The target is a response regulator transcription factor from Actinomycetes.

Target sequence: MTERLMDLVSTGRATASPDPRLDRLSEREVEVLTRVGLGETNDEIASALHLSPATARTYVSRILAKLSARDRPELVVIAHRSGLVR

Starting binder, a nanobody numbered sequentially along its chain: QVQLQESGGGLVQPGGSLRLSCAASGDSISGYDVGWYRQAPGHQRELVAVKLSSGITGYTESVKGRFTISRDNARKMVYLQMNSLKPEDTAVYYCNAHGIDESDPGGRDYDYWGQGTQVTVSS

Computed backbone of the complex, before any changes:
Amino acid sequence: MTERLMDLVSTGRATASPDPRLDRLSEREVEVLTRVGLGETNDEIASALHLSPATARTYVSRILAKLSARDRPELVVIAHRSGLVR
Amino acid sequence: QVQLQESGGGLVQPGGSLRLSCAASGDSISGYDVGWYRQAPGHQRELVAVKLSSGITGYTESVKGRFTISRDNARKMVYLQMNSLKPEDTAVYYCNAHGIDESDPGGRDYDYWGQGTQVTVSS
Repeated sequence: MTERLMDLVSTGRATASPDPRLDRLSEREVEVLTRVGLGETNDEIASALHLSPATARTYVSRILAKLSARDRPELVVIAHRSGLVR
Repeated sequence: QVQLQESGGGLVQPGGSLRLSCAASGDSISGYDVGWYRQAPGHQRELVAVKLSSGITGYTESVKGRFTISRDNARKMVYLQMNSLKPEDTAVYYCNAHGIDESDPGGRDYDYWGQGTQVTVSS
């Protein structure tokens, strides 16, 4: 579990359940998933993480496949239920 | 660094099959997540399949049940078996390796790409 996920859980999101599928993600992929959960677009994620928009799209697509998520709304749900976001 | 080279593309009729190969050279790919992406003219590159170093696989919905990703770390090969091909599968297919280069002081993720192989599905 990444340091970021542990921090989010410890800050009072105690009702959220860690998702063991997040162990499939690199640190950068967890950062991207967190920003998806915050409602950022691929362009906003690209700007925030100093990636090209094409690279941000690649991260989102790979995360979808790694988590067996069908679409972006499902990633938002995963981010909230796992405690990456409120 | 990792260099990737795809092969096995071609022209095939709907319902047909192709097997794409990707040869890696340079550093070992055994610790990398590998994948296949495709890009049709006028479209953005999209993920087709990923296979983690742990062996876990993921597929985009439109290819599930028809495509199978596999890897042979000893031979440094990645494969995509493509069955029941449809005209909408027509694209340039790119091999990908993604991982952390531990020689990089920043510990950043890297994506390595091949140059692509054309798959055309038409009657």

Every structure and every change in binding described here is a prediction, with no measurement behind it.

The binder's Asp109, in CDR3, hydrogen-bonds to target Ser26 and rests against target Arg28. What does Asp109Glu do?

By the model, this candidate is more likely to bind than the starting design, and it becomes the incumbent. Glu109 keeps those contacts and adds hydrogen bonds to the target's Tyr59 and to the backbone of its Glu27 and Arg28. The extra methylene probably lets the carboxylate reach donors that aspartate reaches poorly.

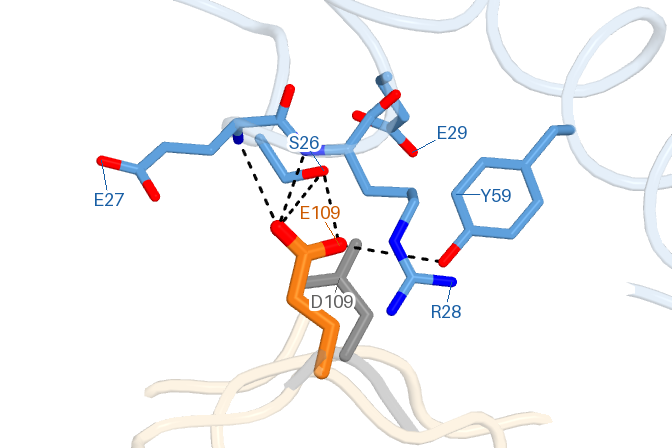
Asp109Glu, with the old side chain in gray, the new one in orange, and target Ser26, Glu27, Arg28, Glu29 and Tyr59 in blue. These views use one predicted model apiece and draw its polar contacts as dashes; only those that persist from model to model count as bonds in the text.

In CDR2, the binder's Leu52 lies against target Arg24 and Lys66. How does Leu52Phe compare with the incumbent?

The model makes it far less likely to bind, so leucine stays. No reliable pose emerges from which to read new contacts. A rigid ring may fit badly against the long arginine and lysine side chains.

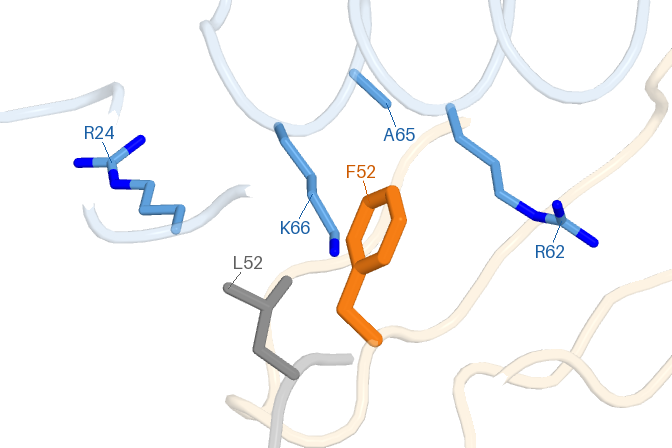
Leu52Phe beside target Arg24, Arg62, Ala65 and Lys66.

What about Leu52Met, at the same contact with target Arg24 and Lys66?

This candidate is predicted to be more likely to bind, and the incumbent now carries Asp109Glu + Leu52Met. Met52 touches the same target residues as leucine, so the contacts alone do not explain the gain. Its flexible, unbranched chain may settle better along their hydrocarbon stems.

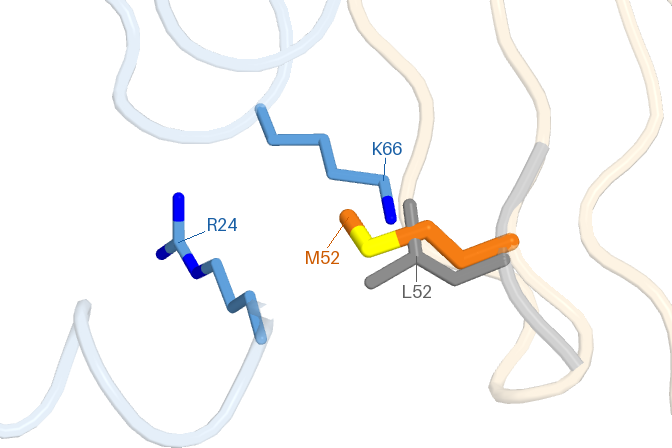
Leu52Met with target Arg24 and Lys66.

The binder's Glu109 hydrogen-bonds to target Ser26, Tyr59 and the backbone of Glu27 and Arg28, and also leans on Arg28. With Met52 in place, what comes of Glu109Asp?

Binding becomes less likely in the model, and Glu109 is kept. Aspartate still reaches Ser26 and Arg28, including the latter's backbone, but loses the bonds to Tyr59 and Glu27. The charge is unchanged, which points to reach as the difference.

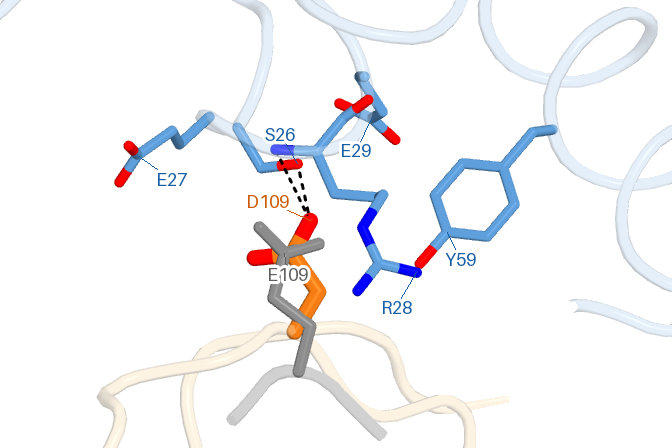
Glu109Asp among target Ser26, Glu27, Arg28, Glu29 and Tyr59.

Gly58, in the binder's CDR2, only grazes target Ala65. How does Gly58Asp fare?

It is far less likely to bind, by the model, and the incumbent stands. The complex is too uncertain to show what aspartate touches. There may be little room for a side chain here, or the binder may need the backbone freedom of glycine.

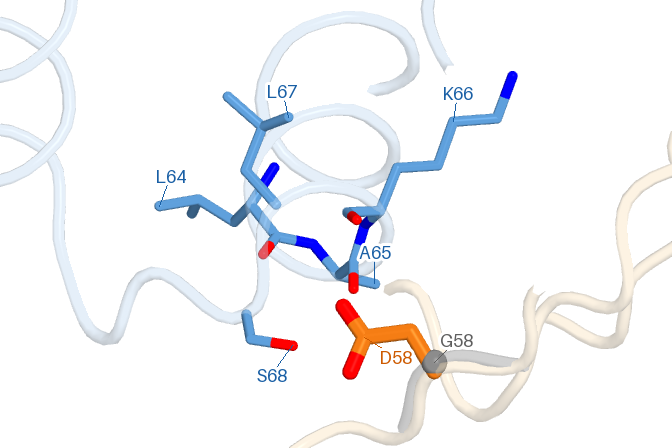
Gly58Asp laid onto the earlier design's pose, near target Leu64, Ala65, Lys66, Leu67 and Ser68.

The binder's His98, in CDR3, hydrogen-bonds to target Tyr59 and Arg62 and lies against that arginine. What follows from His98Gln?

The predicted likelihood of binding falls sharply, so histidine remains. Gln98 still touches Arg62, but its hydrogen bonds go to target Ser26, Glu29 and Lys66. Elsewhere, binder Val50 loses target Arg62, and binder Glu109 loses its bonds to target Tyr59 and the Arg28 backbone. The new bonds apparently cannot make up for the network they disturb.

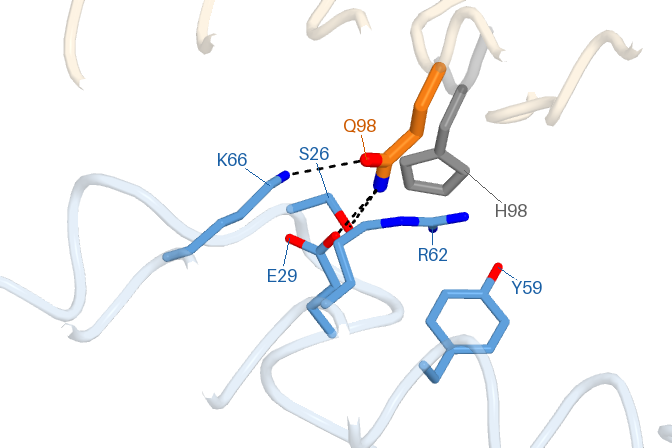
His98Gln with target Ser26, Glu29, Tyr59, Arg62 and Lys66.

And what of His98Arg, which replaces the same partner of target Tyr59 and Arg62?

The model rates this candidate far less likely to bind than the incumbent, and it is dropped. It has no dependable placement on the target. Plausibly, a long, positive side chain beside Arg62 brings repulsion and crowding where the compact histidine ring fits.

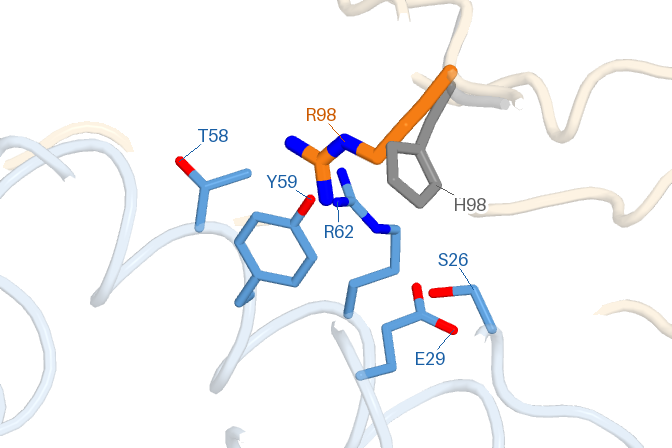
His98Arg overlaid on the earlier design's pose, with target Ser26, Glu29, Thr58, Tyr59 and Arg62.

Glu109Gln puts an amide in place of the binder carboxylate that bonds to target Ser26, Tyr59 and the Glu27 and Arg28 backbone. What is the effect?

Binding is computed to be far less likely, leaving Glu109 in place. The model cannot settle on a complex. Because glutamine has about the same reach, the result suggests that the negative charge matters, perhaps for accepting hydrogen bonds next to the target's positive Arg28.

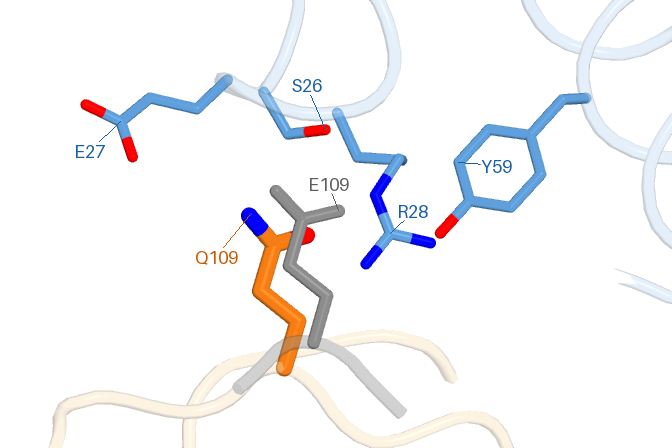
Glu109Gln laid onto the earlier design's pose, beside target Ser26, Glu27, Arg28 and Tyr59.

In CDR1, the binder's Asp33 forms a salt bridge with target Lys66 while sitting near the like charge of target Glu29. What does Asp33Glu change?

The candidate is about as likely to bind as the incumbent, by the model, and is not carried forward. Glu33 keeps the bridge, rests against Lys66 and adds a salt bridge to target Arg62. However, it remains near Glu29, and binder Val50 loses contact with Arg62 and Lys66. The gains and losses may cancel.

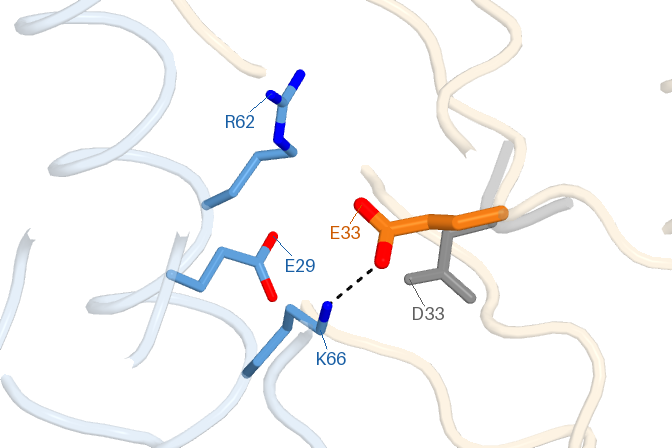
Asp33Glu with target Glu29, Arg62 and Lys66.

The binder's Met52 lies along target Arg24 and Lys66. Where does Met52Tyr leave the design?

It leaves it far less likely to bind in the model, so methionine is retained. No trustworthy contacts can be assigned to the tyrosine. Taken with phenylalanine, it suggests that this spot suits an aliphatic chain better than a bulky aromatic ring.

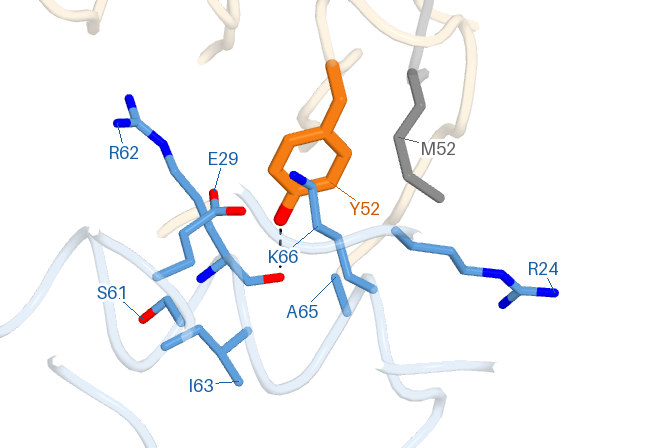
Met52Tyr among target Arg24, Glu29, Ser61, Arg62, Ile63, Ala65 and Lys66.

Asp33Asn removes the binder charge that sits near target Glu29 and pairs with target Lys66. Which way does the balance tip?

By the model, binding becomes far less likely, and Asp33 stays. The pose is unresolved, but losing the salt bridge probably costs more than easing the repulsion returns. That reading also fits glutamate, which keeps the charge and is tolerated.

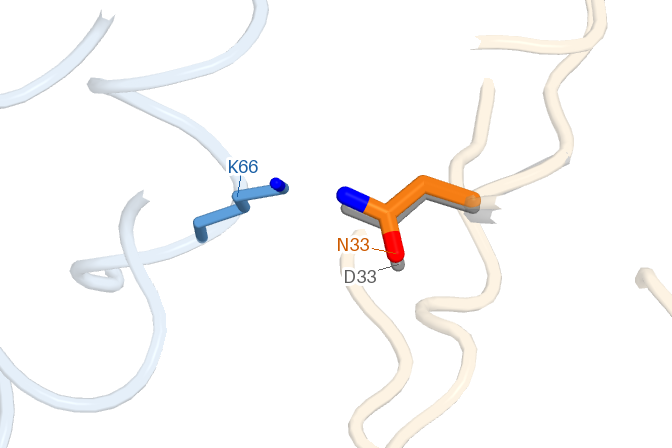
Asp33Asn placed on the earlier design's pose, next to target Lys66.

What happens when Gly58Phe puts a ring where the binder's glycine just brushes target Ala65?

The swap makes predicted binding far less likely and is set aside. Phe58 does touch target Arg24, Ala65 and Lys66, but binder Val50 comes away from target Arg62 and Lys66, and binder Ile56 from target Arg24. The ring seems to gain its contacts by displacing its CDR2 neighbors.

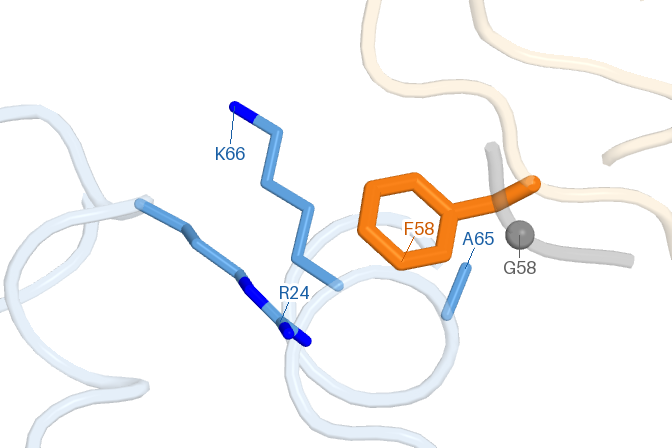
Gly58Phe with target Arg24, Ala65 and Lys66.

Gly58Met brings a flexible chain to that same light contact with target Ala65. How does it do?

This candidate is far less likely to bind than the incumbent, the model finds, and glycine remains. With no convincing pose, the cause is uncertain, though even a pliable side chain may be too much for the space.

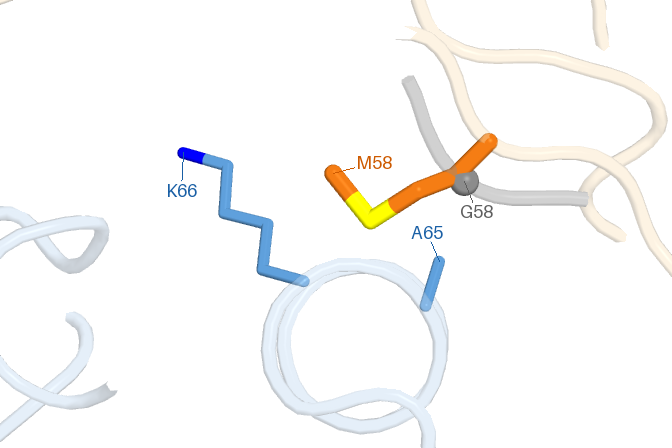
Gly58Met beside target Ala65 and Lys66.

The binder's Asp111, in CDR3, makes a salt bridge with target Arg62. What results from Asp111Glu?

The modelled chance of binding drops steeply, so aspartate is kept. Glu111 preserves the bridge, yet binder Leu47 loses target Ala65 and binder His98 loses its hydrogen bond to target Tyr59. Accommodating the longer chain may shift the binder on the target. The same lengthening that helps at position 109 is costly here.

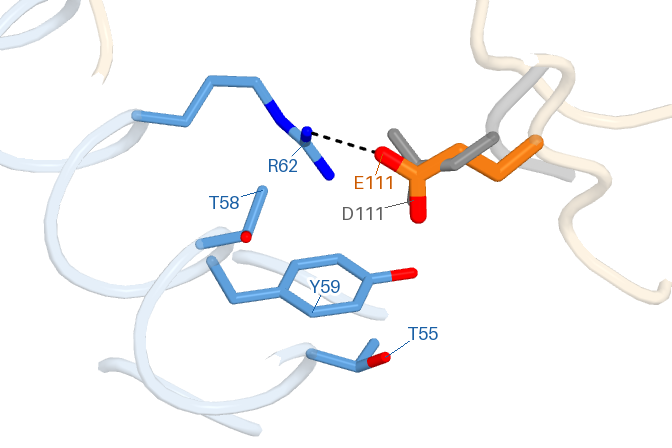
Asp111Glu with target Thr55, Thr58, Tyr59 and Arg62.

How about Asp111Ser, which puts a small hydroxyl side chain in place of that partner of target Arg62?

Binding is far less likely by the model, and the incumbent is unchanged. No clear arrangement of the two proteins is predicted. Serine cannot form a salt bridge, so the swaps at this position together suggest a need for both negative charge and short reach.

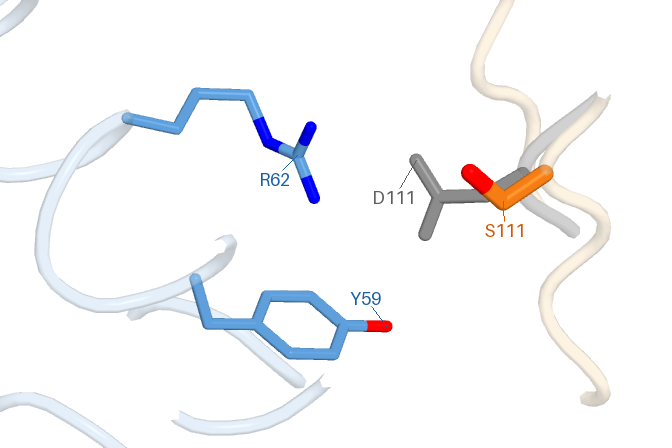
Asp111Ser near target Tyr59 and Arg62.

His98Gly removes the binder ring that bonds to target Tyr59 and Arg62. What does the model make of it?

It judges the candidate far less likely to bind, and His98 stays. The pose is too doubtful to interpret, but glycine presumably leaves a gap beside Arg62 and may loosen CDR3. Neither glutamine nor arginine substitutes either, which suggests that histidine's shape and bonding geometry both count.

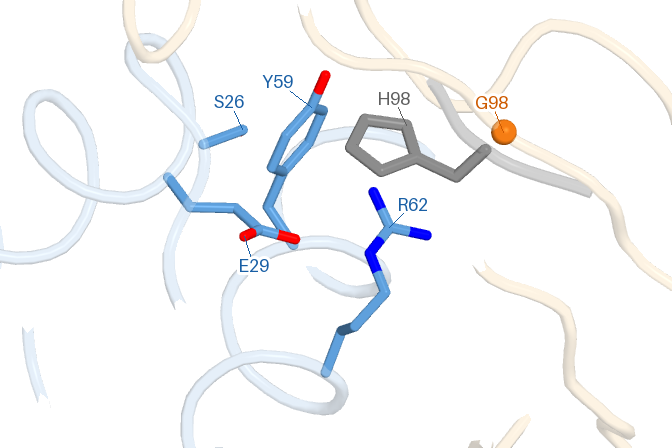
His98Gly laid onto the earlier design's pose, with target Ser26, Glu29, Tyr59 and Arg62.

With Gly58Asn, a small, neutral, polar side chain replaces the binder glycine that skims target Ala65. What is the outcome?

The candidate comes out far less likely to bind in the prediction and is not adopted. Asn58 rests on Ala65 and hydrogen-bonds to its backbone and to target Ser68. Binder Val50 moves off target Arg62 and Lys66 and onto Ala65, while binder Asp33 is no longer close to target Glu29. As with phenylalanine, local gains appear not to repay the disturbed packing of Val50.

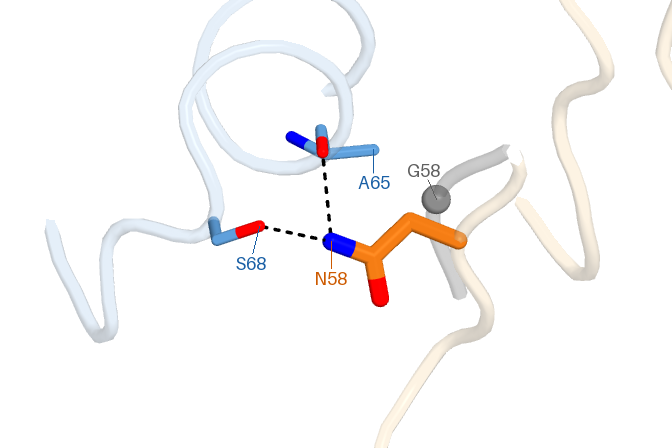
Gly58Asn with target Ala65 and Ser68.

The binder's Glu109 lies against target Arg28 as well as bonding to target Ser26, Tyr59 and the nearby backbone. How does the hydrophobic swap Glu109Ile turn out?

By the model, it is far less likely to bind, and glutamate is retained. The prediction offers no firm pose. Isoleucine's side chain has neither charge nor hydrogen-bonding groups, and any packing against Arg28 is probably too little to replace them.

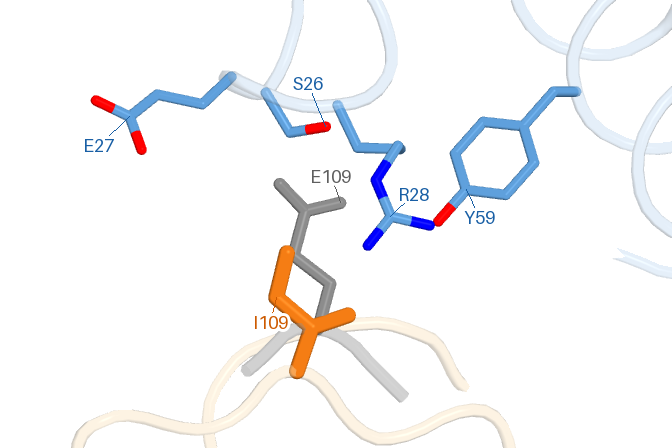
Glu109Ile overlaid on the earlier design's pose, beside target Ser26, Glu27, Arg28 and Tyr59.

The best design overall is the incumbent carrying Leu52Met + Asp109Glu. The model finds it more likely to bind than the starting design, with moderate confidence in its interface.

Final sequence: QVQLQESGGGLVQPGGSLRLSCAASGDSISGYDVGWYRQAPGHQRELVAVKMSSGITGYTESVKGRFTISRDNARKMVYLQMNSLKPEDTAVYYCNAHGIDESDPGGREYDYWGQGTQVTVSS

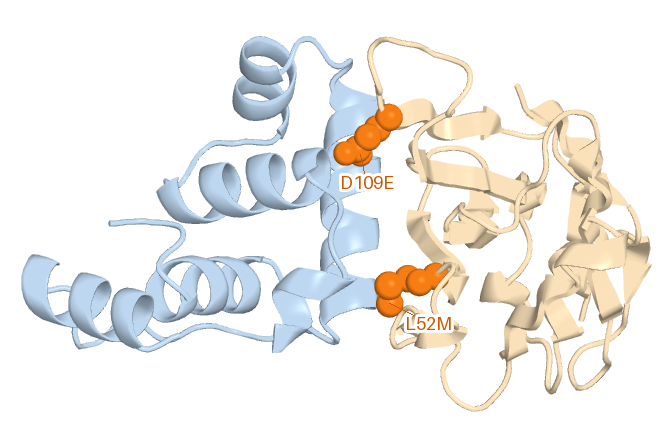
The whole final complex, with the target in pale blue, the binder in pale orange and the side chains that differ from the start as orange spheres.

The predictions favor a binder that meets this largely basic surface with acidic side chains of suitable length. Binder position 109 does best with glutamate, which reaches target Ser26, Tyr59 and the backbone of Glu27 and Arg28. Position 111 prefers the shorter aspartate opposite target Arg62, while position 33 accepts either acid opposite target Lys66. Histidine is favored at binder position 98, linking target Tyr59 and Arg62.

In CDR2, the predictions favor flexible methionine at 52, against target Arg24 and Lys66, and glycine at 58, which leaves the packing of binder Val50 and Ile56 intact. The binder's framework also makes contacts, though no swap tests them: Tyr37 with target Thr58 and Arg62, Gln44 with target Arg57, Leu47 with target Ser61, Arg62 and Ala65, and Trp113 with target Thr58.

By the model, the changes to avoid in the binder are neutralizing 33, 109 or 111, placing an aromatic ring at 52, replacing His98 and adding a side chain at 58. New contacts bring no predicted gain here when they come at the expense of those the neighboring residues already make.